# Fitting a nanobody to a DUF192 domain-containing protein

This site on a DUF192 domain-containing protein from Alphaproteobacteria posed a mixed chemical problem. Hydrophobic side chains lay beside backbone groups available for hydrogen bonding, with charges of both signs nearby. A binder had to cover the greasy parts while compensating the polar groups for the water it displaced.

The target sequence: MINSYKIVYKRKNNMHLKIINFFFYLFLIHLNVNVLNASNIIYGAVELKKSNTFLKVEIADTIEKRRKGLMFRKFLDKEKGMLFVLPSEDLASVWMKNTLFSLDIIFISKDKLIVDFIEKTIPLSEKIYTTKKNIKYILEVNSGLIESLKIRLGDEINIEY

The starting nanobody (VHH): QVQLQESGGGVVGPGGSLRLACAFSGRNISDYIRAWFRQTPGEERDFVAAISWRGDSTSYGDFVEGRFTITRDNAKNTVNLQMNFLKPEDTADYYCAAIDPLGNIMTIRYWGQGTQVTVSS

Folding the sequences together gives this model.
Amino acid sequence: MINSYKIVYKRKNNMHLKIINFFFYLFLIHLNVNVLNASNIIYGAVELKKSNTFLKVEIADTIEKRRKGLMFRKFLDKEKGMLFVLPSEDLASVWMKNTLFSLDIIFISKDKLIVDFIEKTIPLSEKIYTTKKNIKYILEVNSGLIESLKIRLGDEINIEY
Amino acid sequence: QVQLQESGGGVVGPGGSLRLACAFSGRNISDYIRAWFRQTPGEERDFVAAISWRGDSTSYGDFVEGRFTITRDNAKNTVNLQMNFLKPEDTADYYCAAIDPLGNIMTIRYWGQGTQVTVSS
């Protein structure tokens, strides 16, 4: 039934379509980034490879952008997120201070593997979580994405920005 | 800039206690969360505990299981880690750290040099 259909699709045509769709998605993001560069907002794309899920992400790659994060935002669209880029692979700490809605937080190694995550964070909580492994990237998305996409440790992602 | 100096490490038997201290000095030290990490050779650093400058927010690593208590003394600009019911697996280098709390992604800005804790069986 549905599983059989998906398996056949993934084996033969799904790979080329995924590659073409990813590059087309990057092209569209690249066009939008040129328009938005005057505002110092950089956008990128993240692909969750196992589920063929694409996210448009704001890039937080400076200390000022990482400090700001998603604080004081009222909402985040379901297909959007924020990708934090650390200057080197290291431990990082996170909390939900001044963050008004629940997040799923995904921690990613320099090799673009998911190495840790937190589901359904508590808004405004000042509890400190420090990563258990050295990480290069942190992806913040609306709560529920990890569960709905069955994200697991070791999953691969693609990042472009 | 901030300087961190650990003290209080040593050797203790299983079930014993140690108290680590870290002195904070420099400019704007009240802007930082004070924390302890530990590391065994060949492994990544583990989070042990953190306390806000005001002392109103604390967090602990899961392995602590109520055995350690972080406290601060702002008159002396120190942070302390009371370690009780020590086990051989608590043997590690213990590092004091300053965490910049100005975002939901916080960076560790400063590290101390470490103090060795050995729990010998």
């Amino acid at each position: 039934m549905i599983n059989s259909y998906k398996i056949v699709y993934k084996r033969k045509n799904n790979m080329h379509l995924k590659i073409i769709n990813f590059f087309f998605y990057l092209f569209l993001i690249h066009l939008n980034v040129n328009v938005l560069n005057a505002s110092n907002i950089i956008y990128g794309a993240v692909e969750l490879k196992k589920s063929n899920t694409f996210l448009k992400v704001e890039i937080a790659d400076t200390i000022e952008k990482r400090r700001k994060g998603l604080m004081f935002r009222k909402f985040l669209d379901k297909e959007k997120g924020m990708l934090f880029v650390l200057p080197s692979e290291d431990l990082a700490s996170v909390w939900m201070k001044n963050t008004l809605f629940s997040l799923d937080i995904i921690f990613i190694s320099k090799d673009k593997l998911i190495v840790d995550f937190i589901e359904k964070t508590i808004p405004l909580s000042e509890k400190i979580y420090t990563t258990k492994k050295n990480i290069k990237y942190i992806l913040e998305v609306n709560s529920g994405l990890i569960e709905s996409l069955k994200i697991r440790l070791g999953d691969e992602i693609n990042i472009e920005y | 800039q901030v300087q961190l100096q650990e003290s209080g490490g040593g050797v203790v038997g299983p079930g014993g206690s140690l108290r680590l201290a870290c002195a904070f000095s420099g400019r704007n030290i009240s802007d930082y969360i004070r924390a302890w990490f530990r590391q065994t050779p060949g492994e990544e650093r583990d989070f042990v505990a953190a306390i806000s400058w005001r002392g109103d927010s604390t967090s602990y690593g899961d392995f602590v299981e109520g055995r350690f208590t972080i406290t601060r003394d702002n008159a002396k600009n120190t942070v302390n880690l009371q370690m009780n019911f020590l086990k051989p697996e608590d043997t590690a280098d213990y590092y004091c750290a300053a965490i910049d709390p100005l975002g939901n992604i916080m960076t560790i800005r400063y590290w101390g040099q470490g103090t060795q804790v050995t729990v010998s069986s």

All structures and binding effects here were computed by a model rather than measured. Residues are numbered sequentially along each chain, not by an antibody scheme.

At the start, the nanobody's CDR3 loop ran along target residues S93 to W95 and reached R67 on a helix. CDR1 touched target W95 and I128, while CDR2 and the framework met the target loop from E126 to T130. A script chose the swaps, and each variant was compared with its parent sequence, the best design up to that point.

## 1. S59Y and L102Y

The first variant combined S59Y in CDR2 with L102Y in CDR3 and scored below the parent sequence. Binder S59 had rested against target I128 and hydrogen-bonded to its backbone, while binder L102 lay against target R67. The variant could not be placed reliably on the target. Either tyrosine ring may have been too bulky, but their effects could not be separated, and neither was kept.

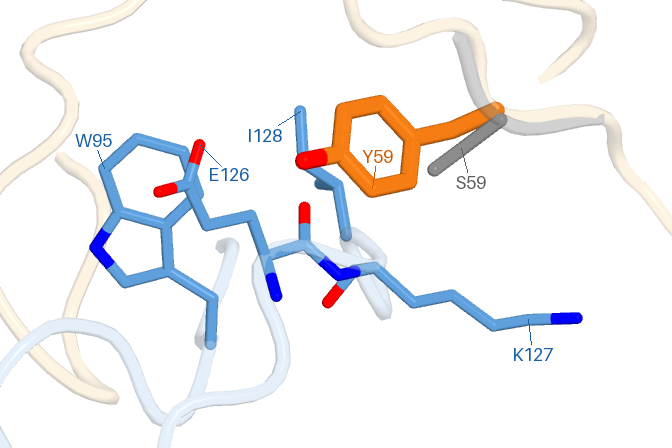
S59Y laid onto the earlier design's pose near target W95, E126, K127 and I128, with the old side chain gray, the new one orange and target residues blue. Each close-up shows one of several predicted models, with close polar atoms joined by dashes; only those that persist from model to model count as bonds in the text.

## 2. S59K and G103K

Two lysine swaps, S59K and G103K, were predicted to weaken binding greatly and were dropped. In the parent sequence, S59 bonded to the backbone of target I128, and the backbone of CDR3 residue G103 bonded to target W95. No dependable model of the new complex emerged. The lysines added length and positive charge at a site already carrying R67 and K132, and either property could have hurt.

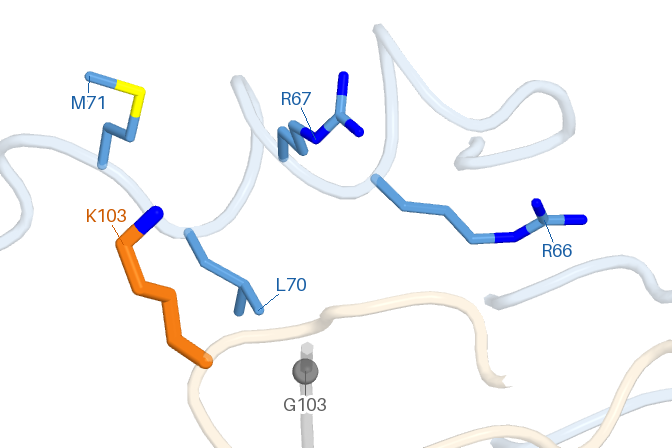
G103K beside target R66, R67, L70 and M71.

## 3. M106H

M106H, in CDR3, scored below the parent sequence. The methionine had paired its backbone with that of target S93 and spread its side chain over S93, V94, W95 and I128. Histidine is more rigid and more polar, so it plausibly suited this largely hydrophobic surface less well, although the variant's binding position was uncertain. Methionine stayed.

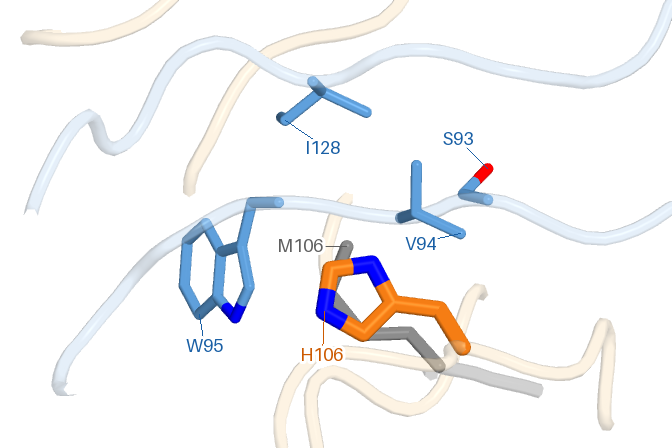
M106H with target S93, V94, W95 and I128.

## 4. I99L and G103R

Predicted binding weakened with the CDR3 pair I99L and G103R. Binder I99 had only grazed target S93, whereas G103 held a backbone hydrogen bond to target W95. That made the arginine the likelier culprit, but with two swaps and no trustworthy structure, the cause remained open. Both were discarded.

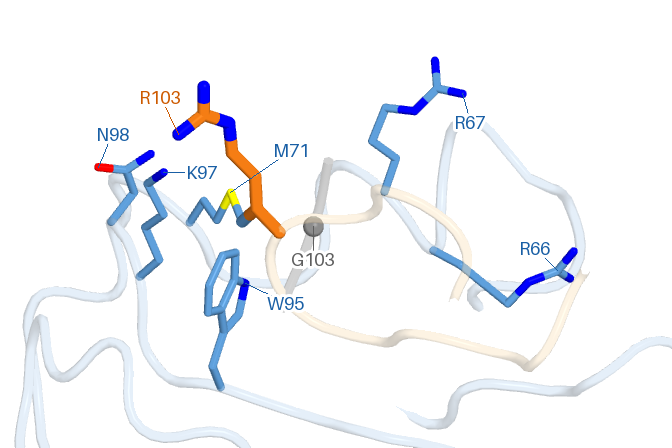
G103R near target R66, R67, M71, W95, K97 and N98.

## 5. G103V

On its own, G103V scored below the parent sequence, so glycine was retained. The new contacts could not be resolved, but valine is uncharged, so repulsion could not be the whole story at this position. Glycine takes up little room and allows backbone angles that other residues resist. The loop may have needed one of those properties to sit well against target W95.

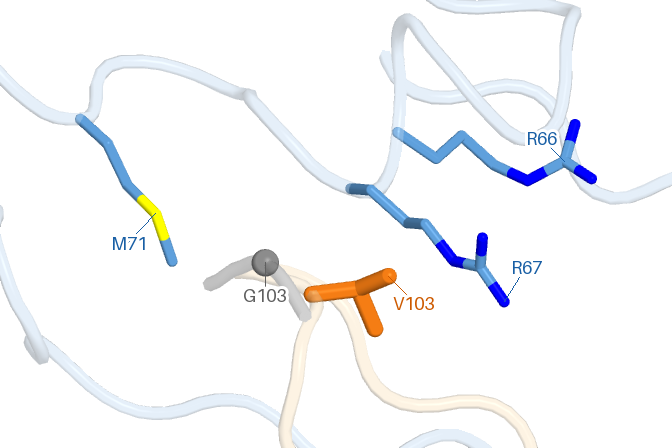
G103V next to target R66, R67 and M71.

## 6. N104R

The CDR3 swap N104R was predicted to strengthen binding. Asparagine had made a backbone-to-backbone hydrogen bond with target W95 and a hydrogen bond to target E140. Arginine preserved the backbone pairing and formed a salt bridge with E140. It also lay against target M71, paired its backbone with that of R67, and made a further bond to the W95 backbone.

Arginine's long hydrocarbon stem and charged tip probably suited a spot offering both a methionine and a carboxylate. Although binder M106 lost its contact with target I128, this variant became the parent sequence.

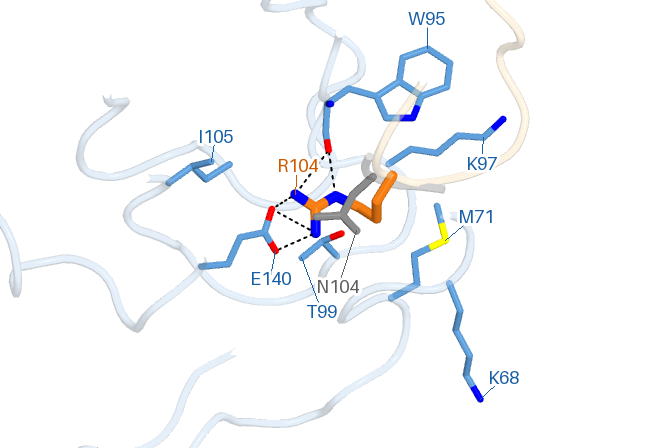
N104R among the target's K68, M71, W95, K97, T99, I105 and E140.

## 7. M106F

With M106F, the design scored far below its new parent sequence, and the swap was rejected. Methionine had still covered target S93, V94 and W95, while the phenylalanine variant had no clear docking position. Both residues are hydrophobic, so greasiness alone seemed insufficient. Together with the histidine result, this suggested that a flexible chain fitted here better than a ring.

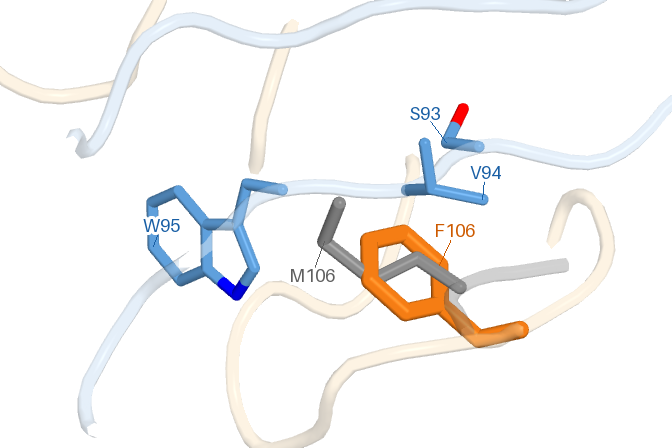
M106F beside target S93, V94 and W95.

## 8. S52N

S52N, in CDR2, scored above the parent sequence and was carried forward. Serine had made no consistent contact with the target, and asparagine only brushed target E126. Nearby, binder S57 regained the hydrogen bond to the E126 backbone seen in the starting design. The benefit may therefore have been indirect, with asparagine helping to position CDR2.

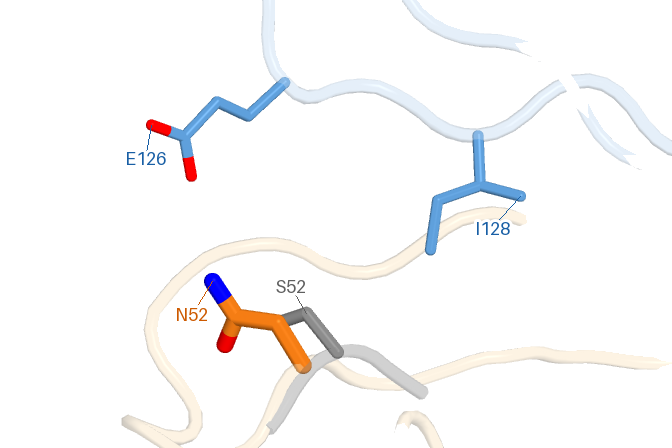
S52N near target E126 and I128.

## 9. I29V and M106F

Combining I29V in CDR1 with M106F was predicted to weaken binding sharply, and neither swap was kept. Binder position 29 had no lasting target contact before or after. F106 held the backbone pairing with target S93 and touched S93, W95 and I128, but it lost V94. Binder I33 also came away from target W95.

Since M106F alone had already been very costly, it was probably the main cause. The ring may have disturbed the packing around the target strand.

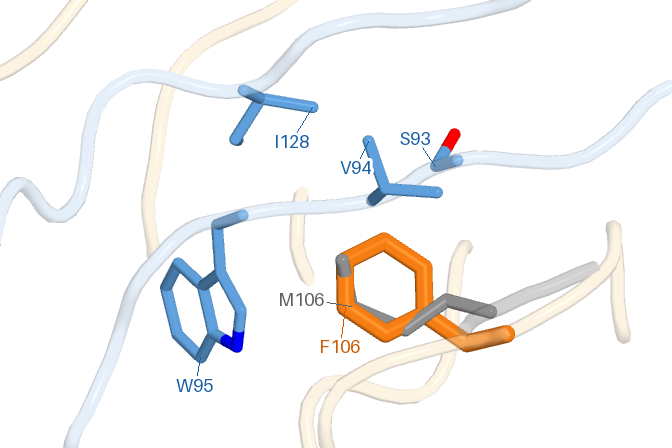
M106F with target S93, V94, W95 and I128.

## 10. S59D and I108A

A variant carrying S59D in CDR2 and I108A in CDR3 scored above the parent sequence and replaced it. Aspartate stayed against target I128, exchanged serine's bond to the I128 backbone for one to the T130 backbone, and formed a salt bridge with target K132. Alanine gave up isoleucine's marginal contact with target L91.

The framework contacts shifted too. Binder R45 met target L91 and binder F47 met target K132, while binder E44 came near the like-charged target E89. Binder F37 left target T130, and binder D62 lost its own salt bridge to K132. The new charge pair was an appealing explanation, but this variant alone could not assign credit to either swap.

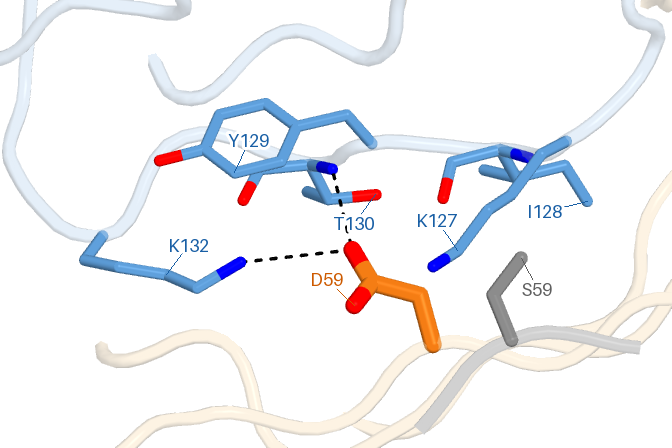
S59D alongside target K127, I128, Y129, T130 and K132.

## 11. I51V

I51V, in CDR2, scored about level with the parent sequence. Both isoleucine and valine made only glancing contact with target I128, so removing one carbon apparently changed little at the interface. The parent sequence kept I51.

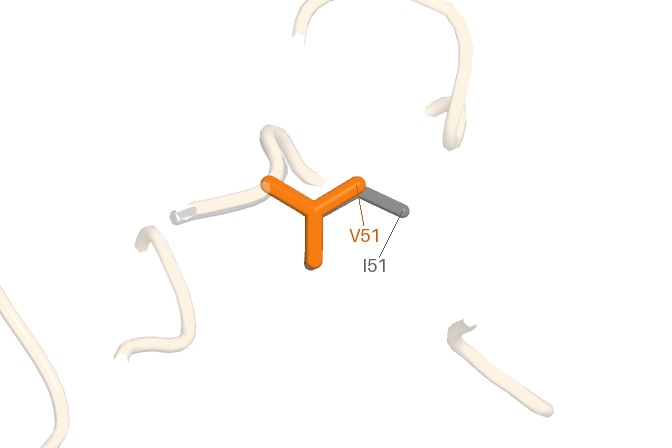
I51V, with no target residue close enough to be drawn.

## 12. I105Y

The CDR3 swap I105Y scored far below the parent sequence and was set aside. Binder I105 had nestled against target F84, V94 and I138, a hydrophobic cluster on the strands. Tyrosine kept F84 and I138 and reached target R66, L86 and A92, but lost V94. Touching more residues did not help, perhaps because the larger ring with its polar hydroxyl could not settle where isoleucine had.

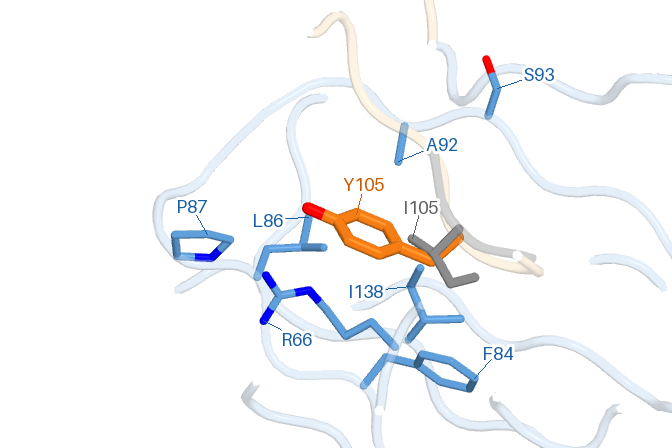
I105Y among target R66, F84, L86, P87, A92, S93 and I138.

## 13. D59S

Restoring the original serine with D59S was predicted to weaken binding. Serine recovered its bond to the target I128 backbone, but the packing against I128, the T130 bond and the K132 salt bridge all disappeared. Binder F47 also lost touch with target K132.

Because binder A108 remained in place, this variant isolated position 59 and showed that aspartate contributed in its own right, plausibly through its charge. D59 stayed, and the separate effect of I108A remained unknown.

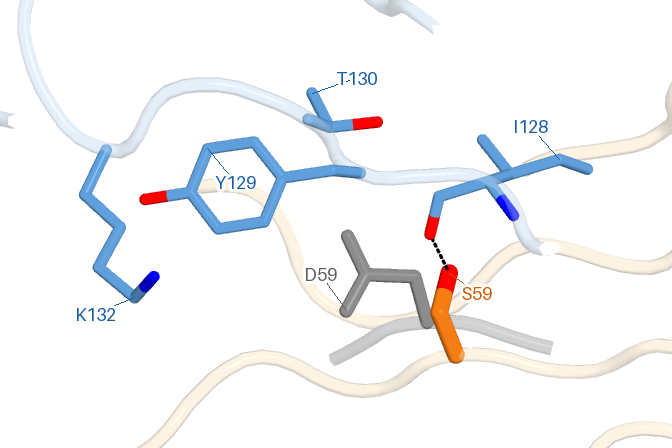
D59S beside target I128, Y129, T130 and K132.

## 14. I105M

I105M scored below the parent sequence and was not adopted. Methionine retained target F84 and V94 and extended to R66, L86 and A92, but lost I138. A new hydrogen bond from binder R104 to target T99 did not make up the difference. Like tyrosine, methionine released one member of the hydrophobic cluster, suggesting that isoleucine's compact, branched shape mattered.

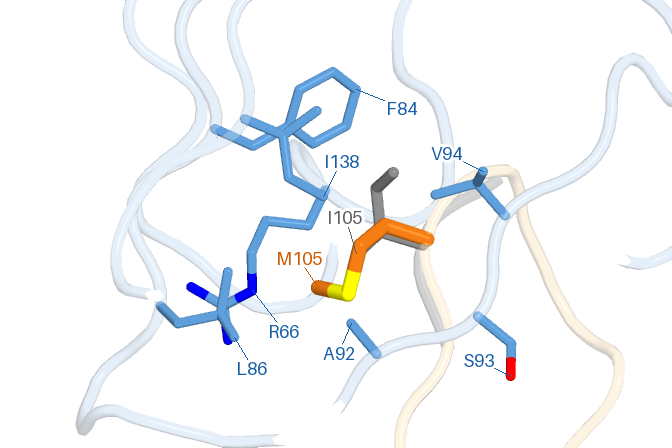
I105M surrounded by target R66, F84, L86, A92, S93, V94 and I138.

## 15. G103D

Predicted binding weakened greatly with G103D, leaving the parent sequence unchanged. Aspartate kept the backbone bond to target W95, lay against target R67 and formed a salt bridge with it. Binder P101 and R104 gained hydrogen bonds to target K97 and T99, respectively, while binder L102 lost its contact with R67.

These mostly favorable-looking contacts did not explain so large a drop. Still, every variant that replaced G103 had fared worse, whether the new residue was positive, neutral or negative, which pointed to a preference for glycine itself.

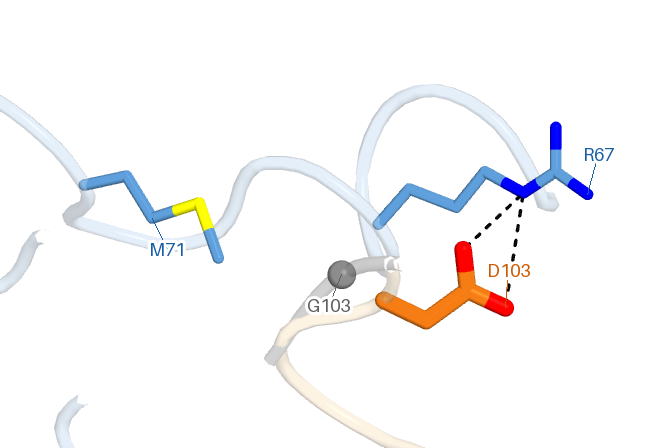
G103D next to target R67 and M71.

## 16. I105T

The I105T variant scored far below the parent sequence, so isoleucine remained. The complex was too uncertain to reveal new contacts. Threonine is branched like isoleucine, but it is smaller and carries a hydroxyl, which probably made it a poor partner for target F84, V94 and I138.

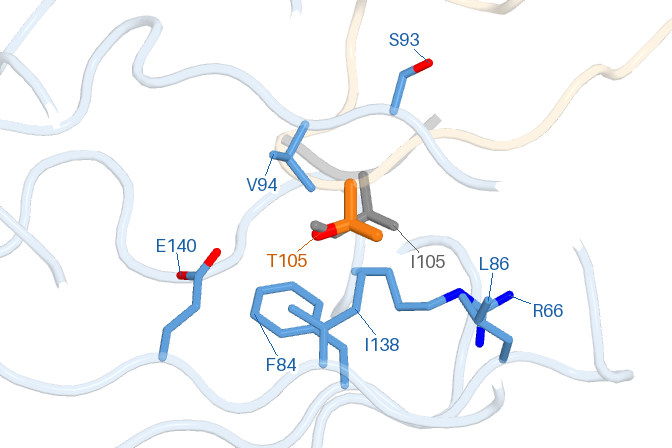
I105T near target R66, F84, L86, S93, V94, I138 and E140.

## What this target wants from a binder

The best design was variant 10, which carried S52N, S59D, N104R and I108A. It scored far above the starting nanobody, and its interface was predicted with confidence.

Its sequence: QVQLQESGGGVVGPGGSLRLACAFSGRNISDYIRAWFRQTPGEERDFVAAINWRGDSTDYGDFVEGRFTITRDNAKNTVNLQMNFLKPEDTADYYCAAIDPLGRIMTARYWGQGTQVTVSS

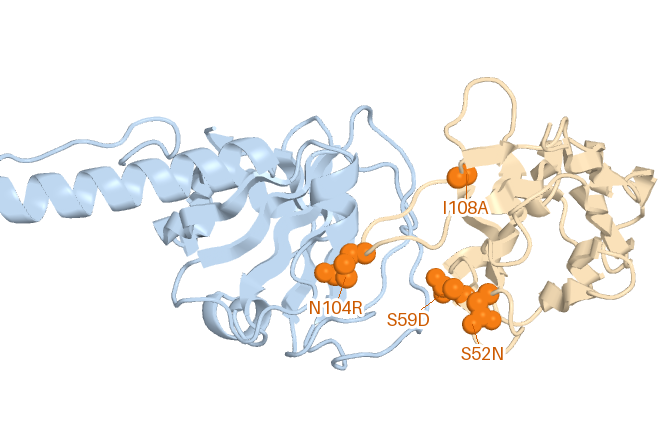
The whole final complex, with the target pale blue, the binder pale orange and the side chains that differ from the start as orange spheres.

The predictions favored a CDR3 that paired its backbone with the target strand from S93 to W95 and gave four consecutive binder positions distinct jobs. They preferred glycine at 103, a long, positive arginine at 104 to reach target E140 and M71, a compact isoleucine at 105 against target F84, V94 and I138, and a flexible methionine at 106 across the strand.

In CDR2, they favored a short acidic side chain at 59, facing target K132, and asparagine at 52, possibly as indirect support. The modelled interface also included binder I33 and P101 against target W95, and a salt bridge from binder D100 to target R67, though those positions were never varied.

The choices to avoid, by these predictions, were a side chain at 103, a ring at 106, and a larger, unbranched or polar residue at 105. Extra contacts were no guarantee of stronger predicted binding, particularly when they came at the expense of existing packing.